Engineer: The target is L-rhamnose mutarotase from Eubacteriales: MEKRVWTGKILPGKLEEYIRTHQQIWPEMTEALNTQGIHNYTIWNNNDTVIGYYECESLQYADKVKQESEICKRWAELMGGIMVLDAEPETNEIKSYQQIFGHK

The starting nanobody, numbered sequentially along its chain, is: QVQLVESGGGLVQAGGSLRLSCAASGITSSINQMGWYRQAPGKERELVAGIVTKDGSTYYADSVKGRFTISRDNAKNTVYLQMNSLKPEDTAVYYCAAFVFSSFARFYWGQGTQVTVSS

Analyst: All structures and binding effects here are computed predictions, not experimental findings.

Engineer: The first step is S103A in the binder's CDR3. True or false: it is predicted to bind less tightly than the starting design, our reference.

Analyst: False; predicted binding is roughly equal. Serine hydrogen-bonds to the backbone of the target's helical K66 and Q67. Alanine loses those bonds but still rests against both residues, so the hydroxyl seems dispensable. The reference stays.

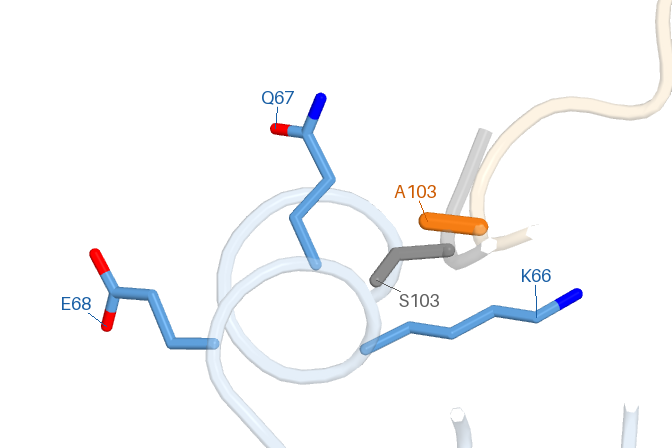
S103A beside target K66 and Q67, with the old side chain gray, the new one orange and target residues blue. Here and below, any dashes link polar atoms that lie close in one sampled model; the text goes by what most predictions agree on, which may be fewer bonds.

Engineer: Will F107L, also in CDR3, let the binder engage more strongly?

Analyst: No, far less strongly in the prediction. Phenylalanine lies against target L85, A87, N92, E93 and I94, and its backbone pairs with that of N92. With leucine, no reliable binding arrangement emerges. A smaller, branched side chain probably cannot cover this patch as a flat ring does.

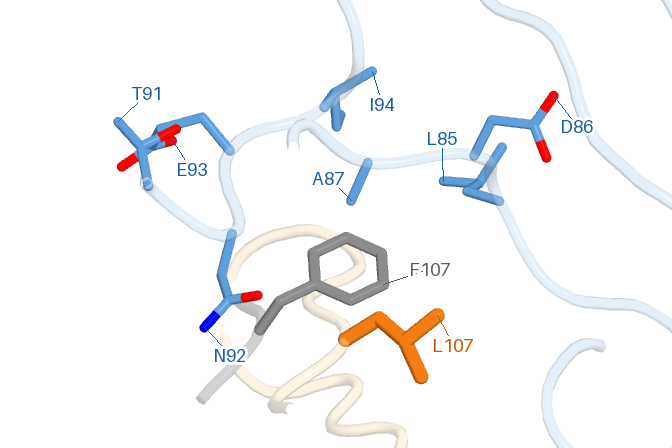
F107L with target L85, A87, N92, E93 and I94.

Engineer: Does R106H, next door, reduce the binder's hold?

Analyst: No, the modelled hold is essentially unaffected. Arginine forms a salt bridge with target E93, whereas histidine only grazes N92. Binder S103 also lets go of target K66, and F107 of E93. The charge pair apparently adds little, but with no gain we keep arginine.

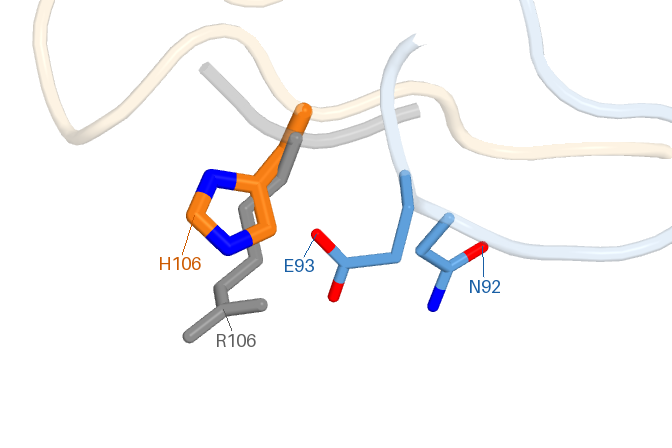
R106H near target N92 and E93.

Engineer: Is binding impaired by Y59F in CDR2?

Analyst: Yes, it is predicted to be impaired. Both rings sit against L11 and P12 in a target loop, so the contacts don't explain the loss. The hydroxyl is the only chemical difference, and we retain it.

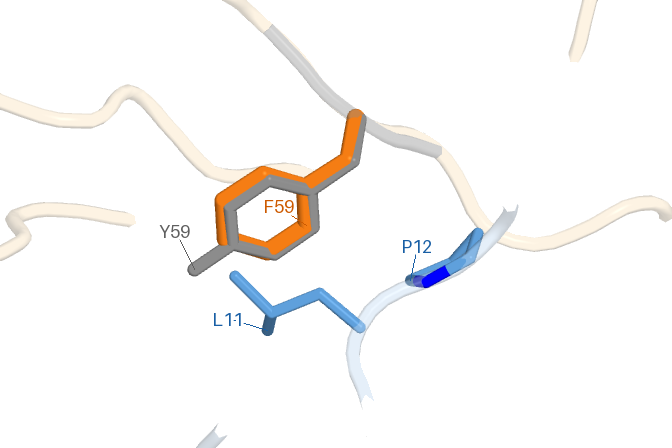
Y59F at target L11 and P12, with the old binder laid onto the new pose.

Engineer: Does V52R, also in CDR2, improve recognition?

Analyst: No, predicted recognition worsens sharply. Valine only brushes target L11, G80 and G81, yet with arginine the complex has no dependable pose. There may be no room for a long, charged side chain so near the target's backbone.

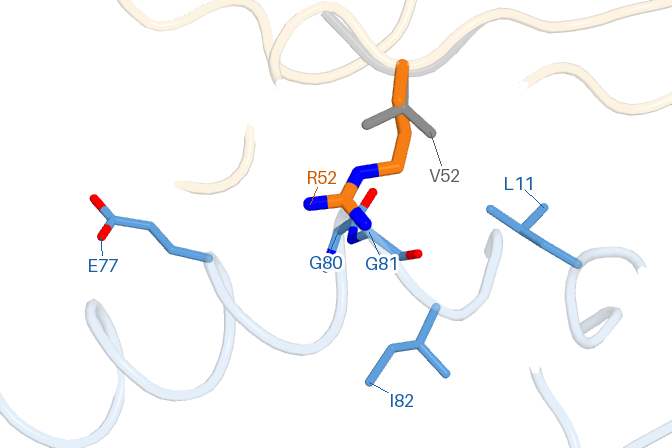
V52R near target L11, G80 and G81, with the variant laid onto the earlier design's pose.

Engineer: True or false: F101T in CDR3 binds less tightly than the reference.

Analyst: True, it is expected to bind less tightly. Phenylalanine touches target A76, M79, G80, M83, V84 and L85, a largely nonpolar surface where helix meets strand. Threonine reaches only A76, and binder S103 loses a hydrogen bond to K66 while F107 leaves E93. Threonine is probably too small and polar to fill the site.

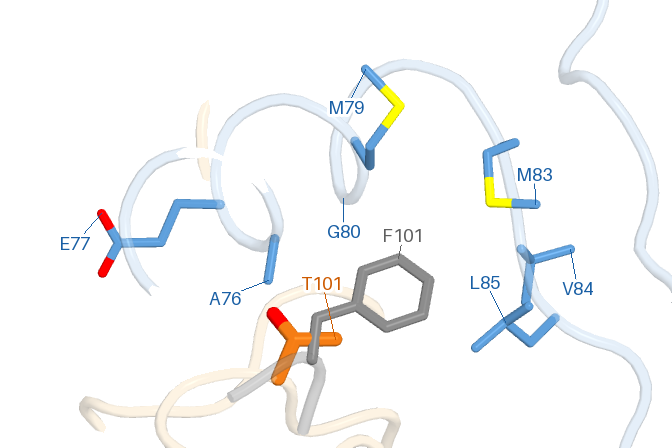
F101T among target A76, M79, G80, M83, V84 and L85.

Engineer: Will Q33I in CDR1 give stronger engagement?

Analyst: No, computed engagement is much weaker. Glutamine hydrogen-bonds to the backbone of target G80 and M83 and leans on V84. Isoleucine's side chain cannot make such bonds, which may be why the variant finds no convincing pose.

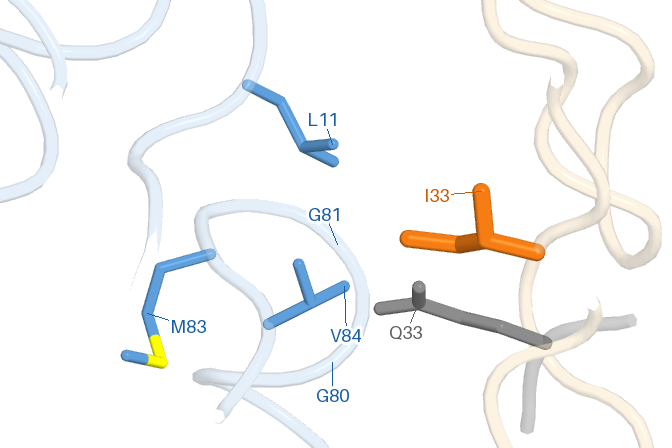
Q33I with target G80, M83 and V84.

Engineer: Does F107R reduce the hold?

Analyst: Yes, the predicted hold is reduced. Arginine keeps a backbone hydrogen bond to target N92 but none of the ring's packing. Binder Q33 picks up target L11 and A105 picks up L85, while S103 loses K66 and framework W109 loses its bond to T91. A flexible, charged chain seems a poor cover for this partly hydrophobic patch.

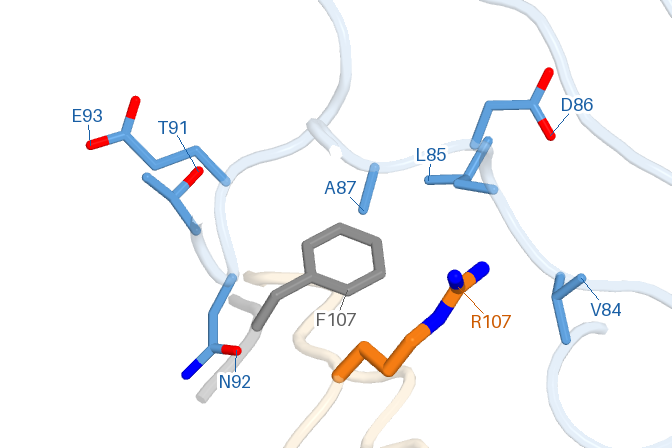
F107R with target L85, A87, N92 and E93.

Engineer: Is binding impaired by F104M in CDR3?

Analyst: No, it's preserved in the prediction. Phenylalanine contacts target D63 and Q67, and methionine only D63. Those polar neighbours appear to have little need of a ring. The starting design remains the reference.

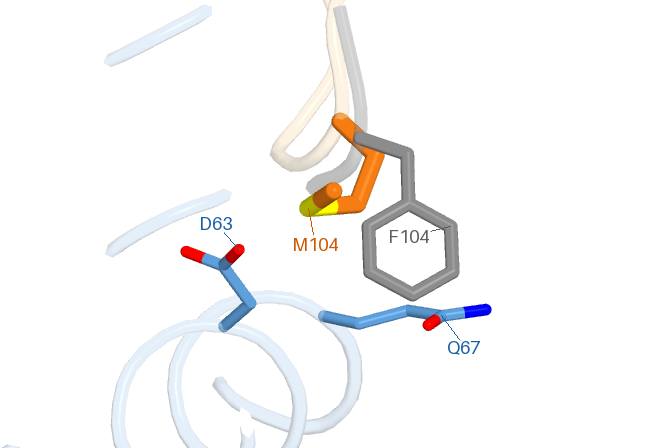
F104M beside target D63 and Q67.

Engineer: Does Q33T confer improved recognition?

Analyst: No, modelled recognition is far worse, with no trustworthy pose. Threonine can hydrogen-bond, but it is shorter than glutamine and, like isoleucine, branches close to the backbone. Bonding to target G80 and M83 probably takes both glutamine's reach and its amide.

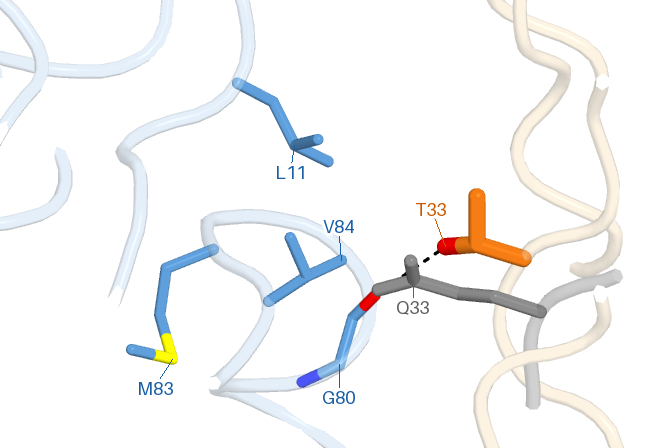
Q33T with target G80, M83 and V84.

Engineer: True or false: Y59L binds less tightly than the reference.

Analyst: True, far less tightly by prediction. Tyrosine covers target L11 and P12, while leucine leaves the binder's placement uncertain. Aromatic rings stack well on proline, and phenylalanine costs less here, which suggests that ring and hydroxyl both contribute.

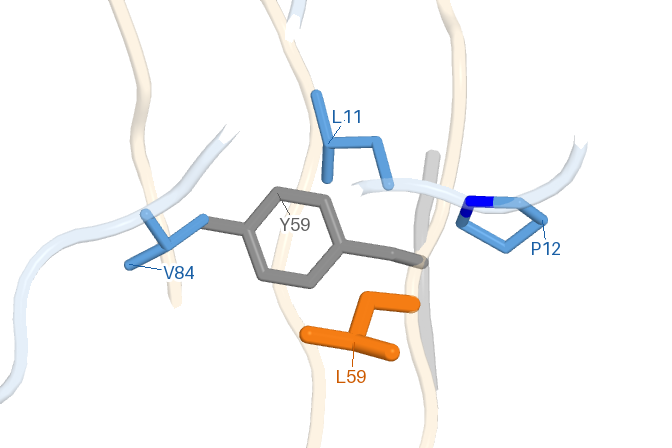
Y59L near target L11 and P12.

Engineer: Will S102W in CDR3 let the binder engage more strongly?

Analyst: Yes, more strongly, as predicted binding goes. Serine hardly reaches target A76, whereas tryptophan spreads over K66, Q67, C72, K73 and A76. Its broad ring probably buries helical surface that was going unused, including the nonpolar stems of the lysines. Binder S103 loses its packing on K66 and Q67 and its bond to K66, but Q33 gains target L11, framework L47 gains P12, and A105 gains I94. The S102W variant becomes the reference.

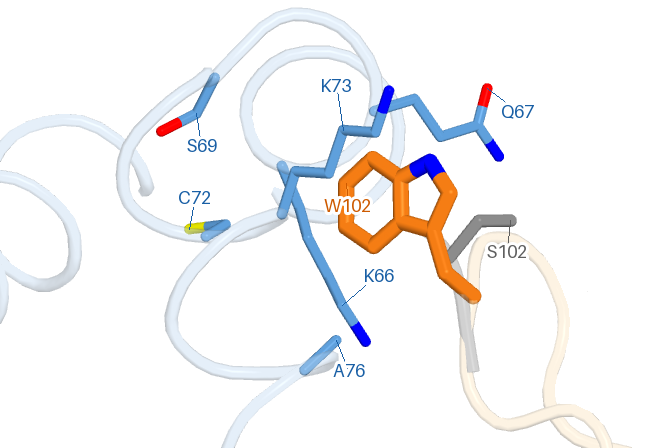
S102W with target K66, Q67, C72, K73 and A76.

Engineer: On that background, does F107Y reduce the hold?

Analyst: Yes, the computed hold is reduced. In this reference, phenylalanine rests on target V84 and A87. Tyrosine keeps both, bonds to the backbone of L85 and pairs backbones with N92. The contacts look richer and don't account for the decline, so we stay with phenylalanine.

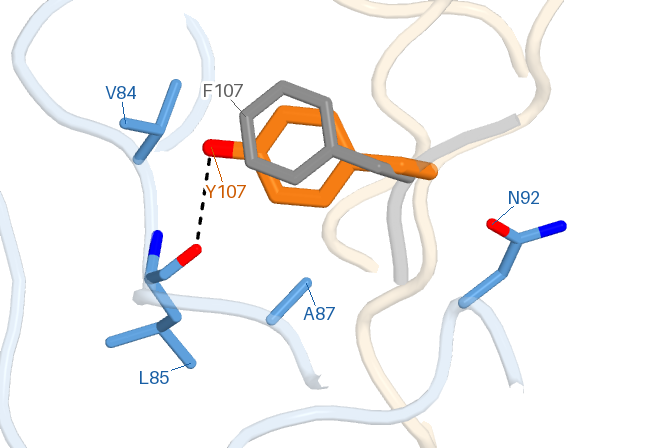
F107Y with target V84, L85, A87 and N92.

Engineer: Is binding impaired by F101Q?

Analyst: Yes, severely, according to the prediction. Glutamine keeps target A76, M79 and G80 but gives up M83 and L85. Binder L47 also slips off P12, and W102 off K66. As with threonine, a polar side chain seems unable to stand in for the ring on the hydrophobic strand.

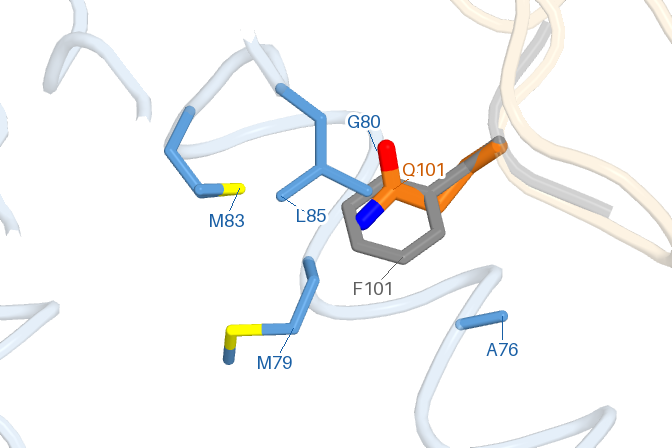
F101Q among target A76, M79, G80, M83 and L85.

Engineer: Does W102G improve recognition?

Analyst: No, predicted recognition worsens. Glycine makes no lasting contact where tryptophan spans target K66, Q67, C72, K73 and A76, and the contacts gained by binder Q33, L47 and A105 vanish too. F107 regains L85 and I94, and W109 its bond to T91, but apparently not enough to compensate. This supports the value of a large side chain at 102, and tryptophan stays.

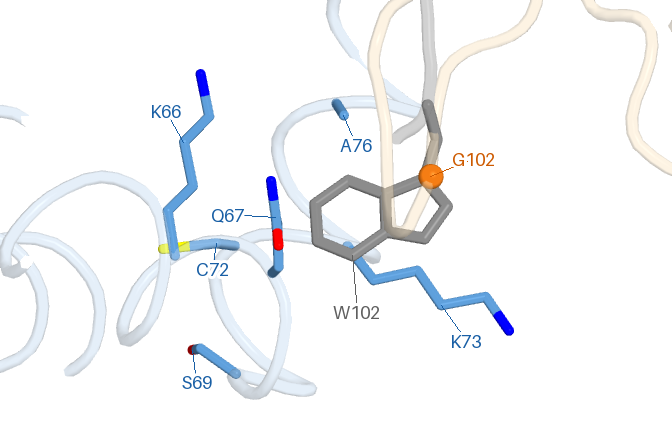
W102G with target K66, Q67, C72, K73 and A76.

Engineer: True or false: F104M, now alongside W102, binds less tightly than the reference.

Analyst: False; it is predicted to bind more tightly. Phenylalanine here just skims target Q67, and methionine has no persistent target contact, so the contacts don't explain the gain. The same replacement is neutral in the starting design, so its effect seems to depend on its neighbours. The reference now carries S102W+F104M.

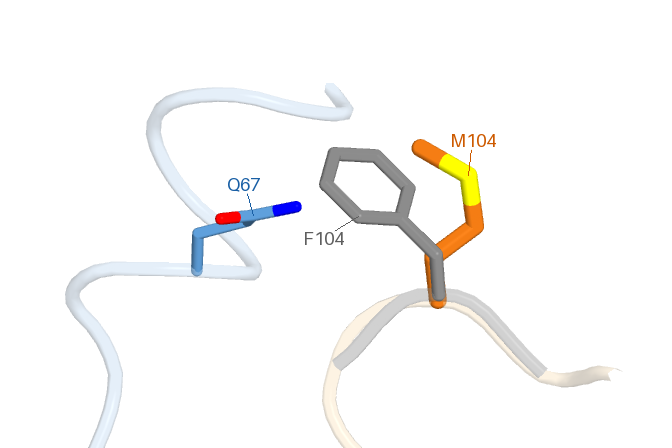
F104M near target Q67.

Engineer: Will F107W give stronger engagement?

Analyst: Yes, modelled engagement is stronger. Tryptophan keeps phenylalanine's packing on target V84 and A87 and the backbone pairing with N92, and adds a hydrogen bond to the backbone of L85. Tyrosine makes the same contacts yet fares worse, so that bond alone is no explanation. The larger indole may fit better or offer its donor at a better angle. F107W joins the reference.

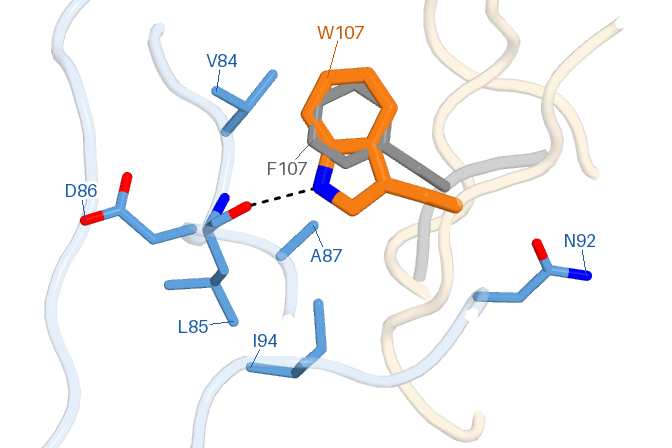
F107W with target V84, L85, A87 and N92.

Engineer: Does N32Q in CDR1 reduce the hold?

Analyst: Yes, the predicted hold drops greatly. Both amides lie against target G80, and glutamine adds a hydrogen bond to the backbone of A76. But binder W102 loses K66, Q67 and C72. The longer side chain may dislodge that ring, trading broad packing for one bond. Asparagine stays.

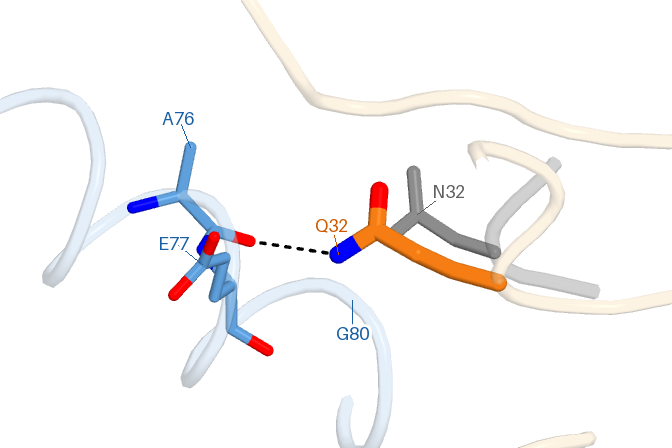
N32Q beside target A76 and G80.

Engineer: Which design is best overall?

Analyst: The one with S102W+F104M+F107W, which is predicted to bind far better than the start, with a confidently modelled interface: QVQLVESGGGLVQAGGSLRLSCAASGITSSINQMGWYRQAPGKERELVAGIVTKDGSTYYADSVKGRFTISRDNAKNTVYLQMNSLKPEDTAVYYCAAFVFWSMARWYWGQGTQVTVSS

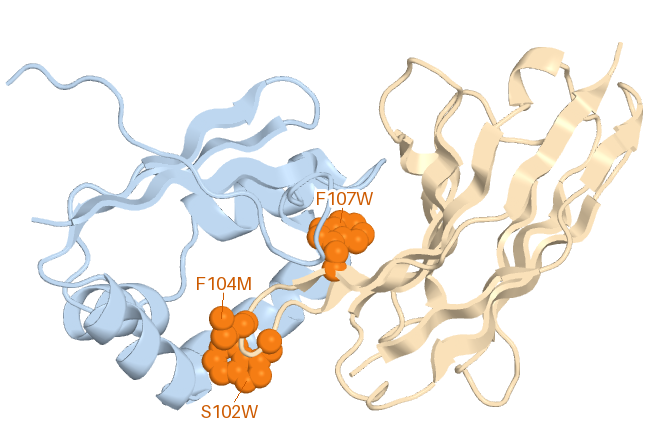
The final complex, with the target pale blue, the binder pale orange and the side chains that differ from the start as orange spheres.

Engineer: So what does this target want from a binder?

Analyst: The predictions favor three large aromatic side chains in CDR3. Binder F101 covers the nonpolar surface from target A76 to L85, W102 lies across the helical residues from K66 to A76, and W107 sits on V84 and A87 while bonding to the backbone of L85 and N92. They also favor Q33, whose amide reaches the backbone of target G80 and M83, and Y59 against L11 and P12. Binder N32 and V52 are best left compact. Positions 103 and 106 tolerate the replacements tried, and methionine at 104 helps once W102 is present.

The predictions disfavor polar replacements at 101, tiny residues at 102, leucine, arginine or tyrosine at 107, branched residues at 33, anything tried in place of tyrosine at 59, arginine at 52 and a longer amide at 32. An added hydrogen bond does not by itself improve predicted binding, least of all when it comes at the expense of aromatic packing.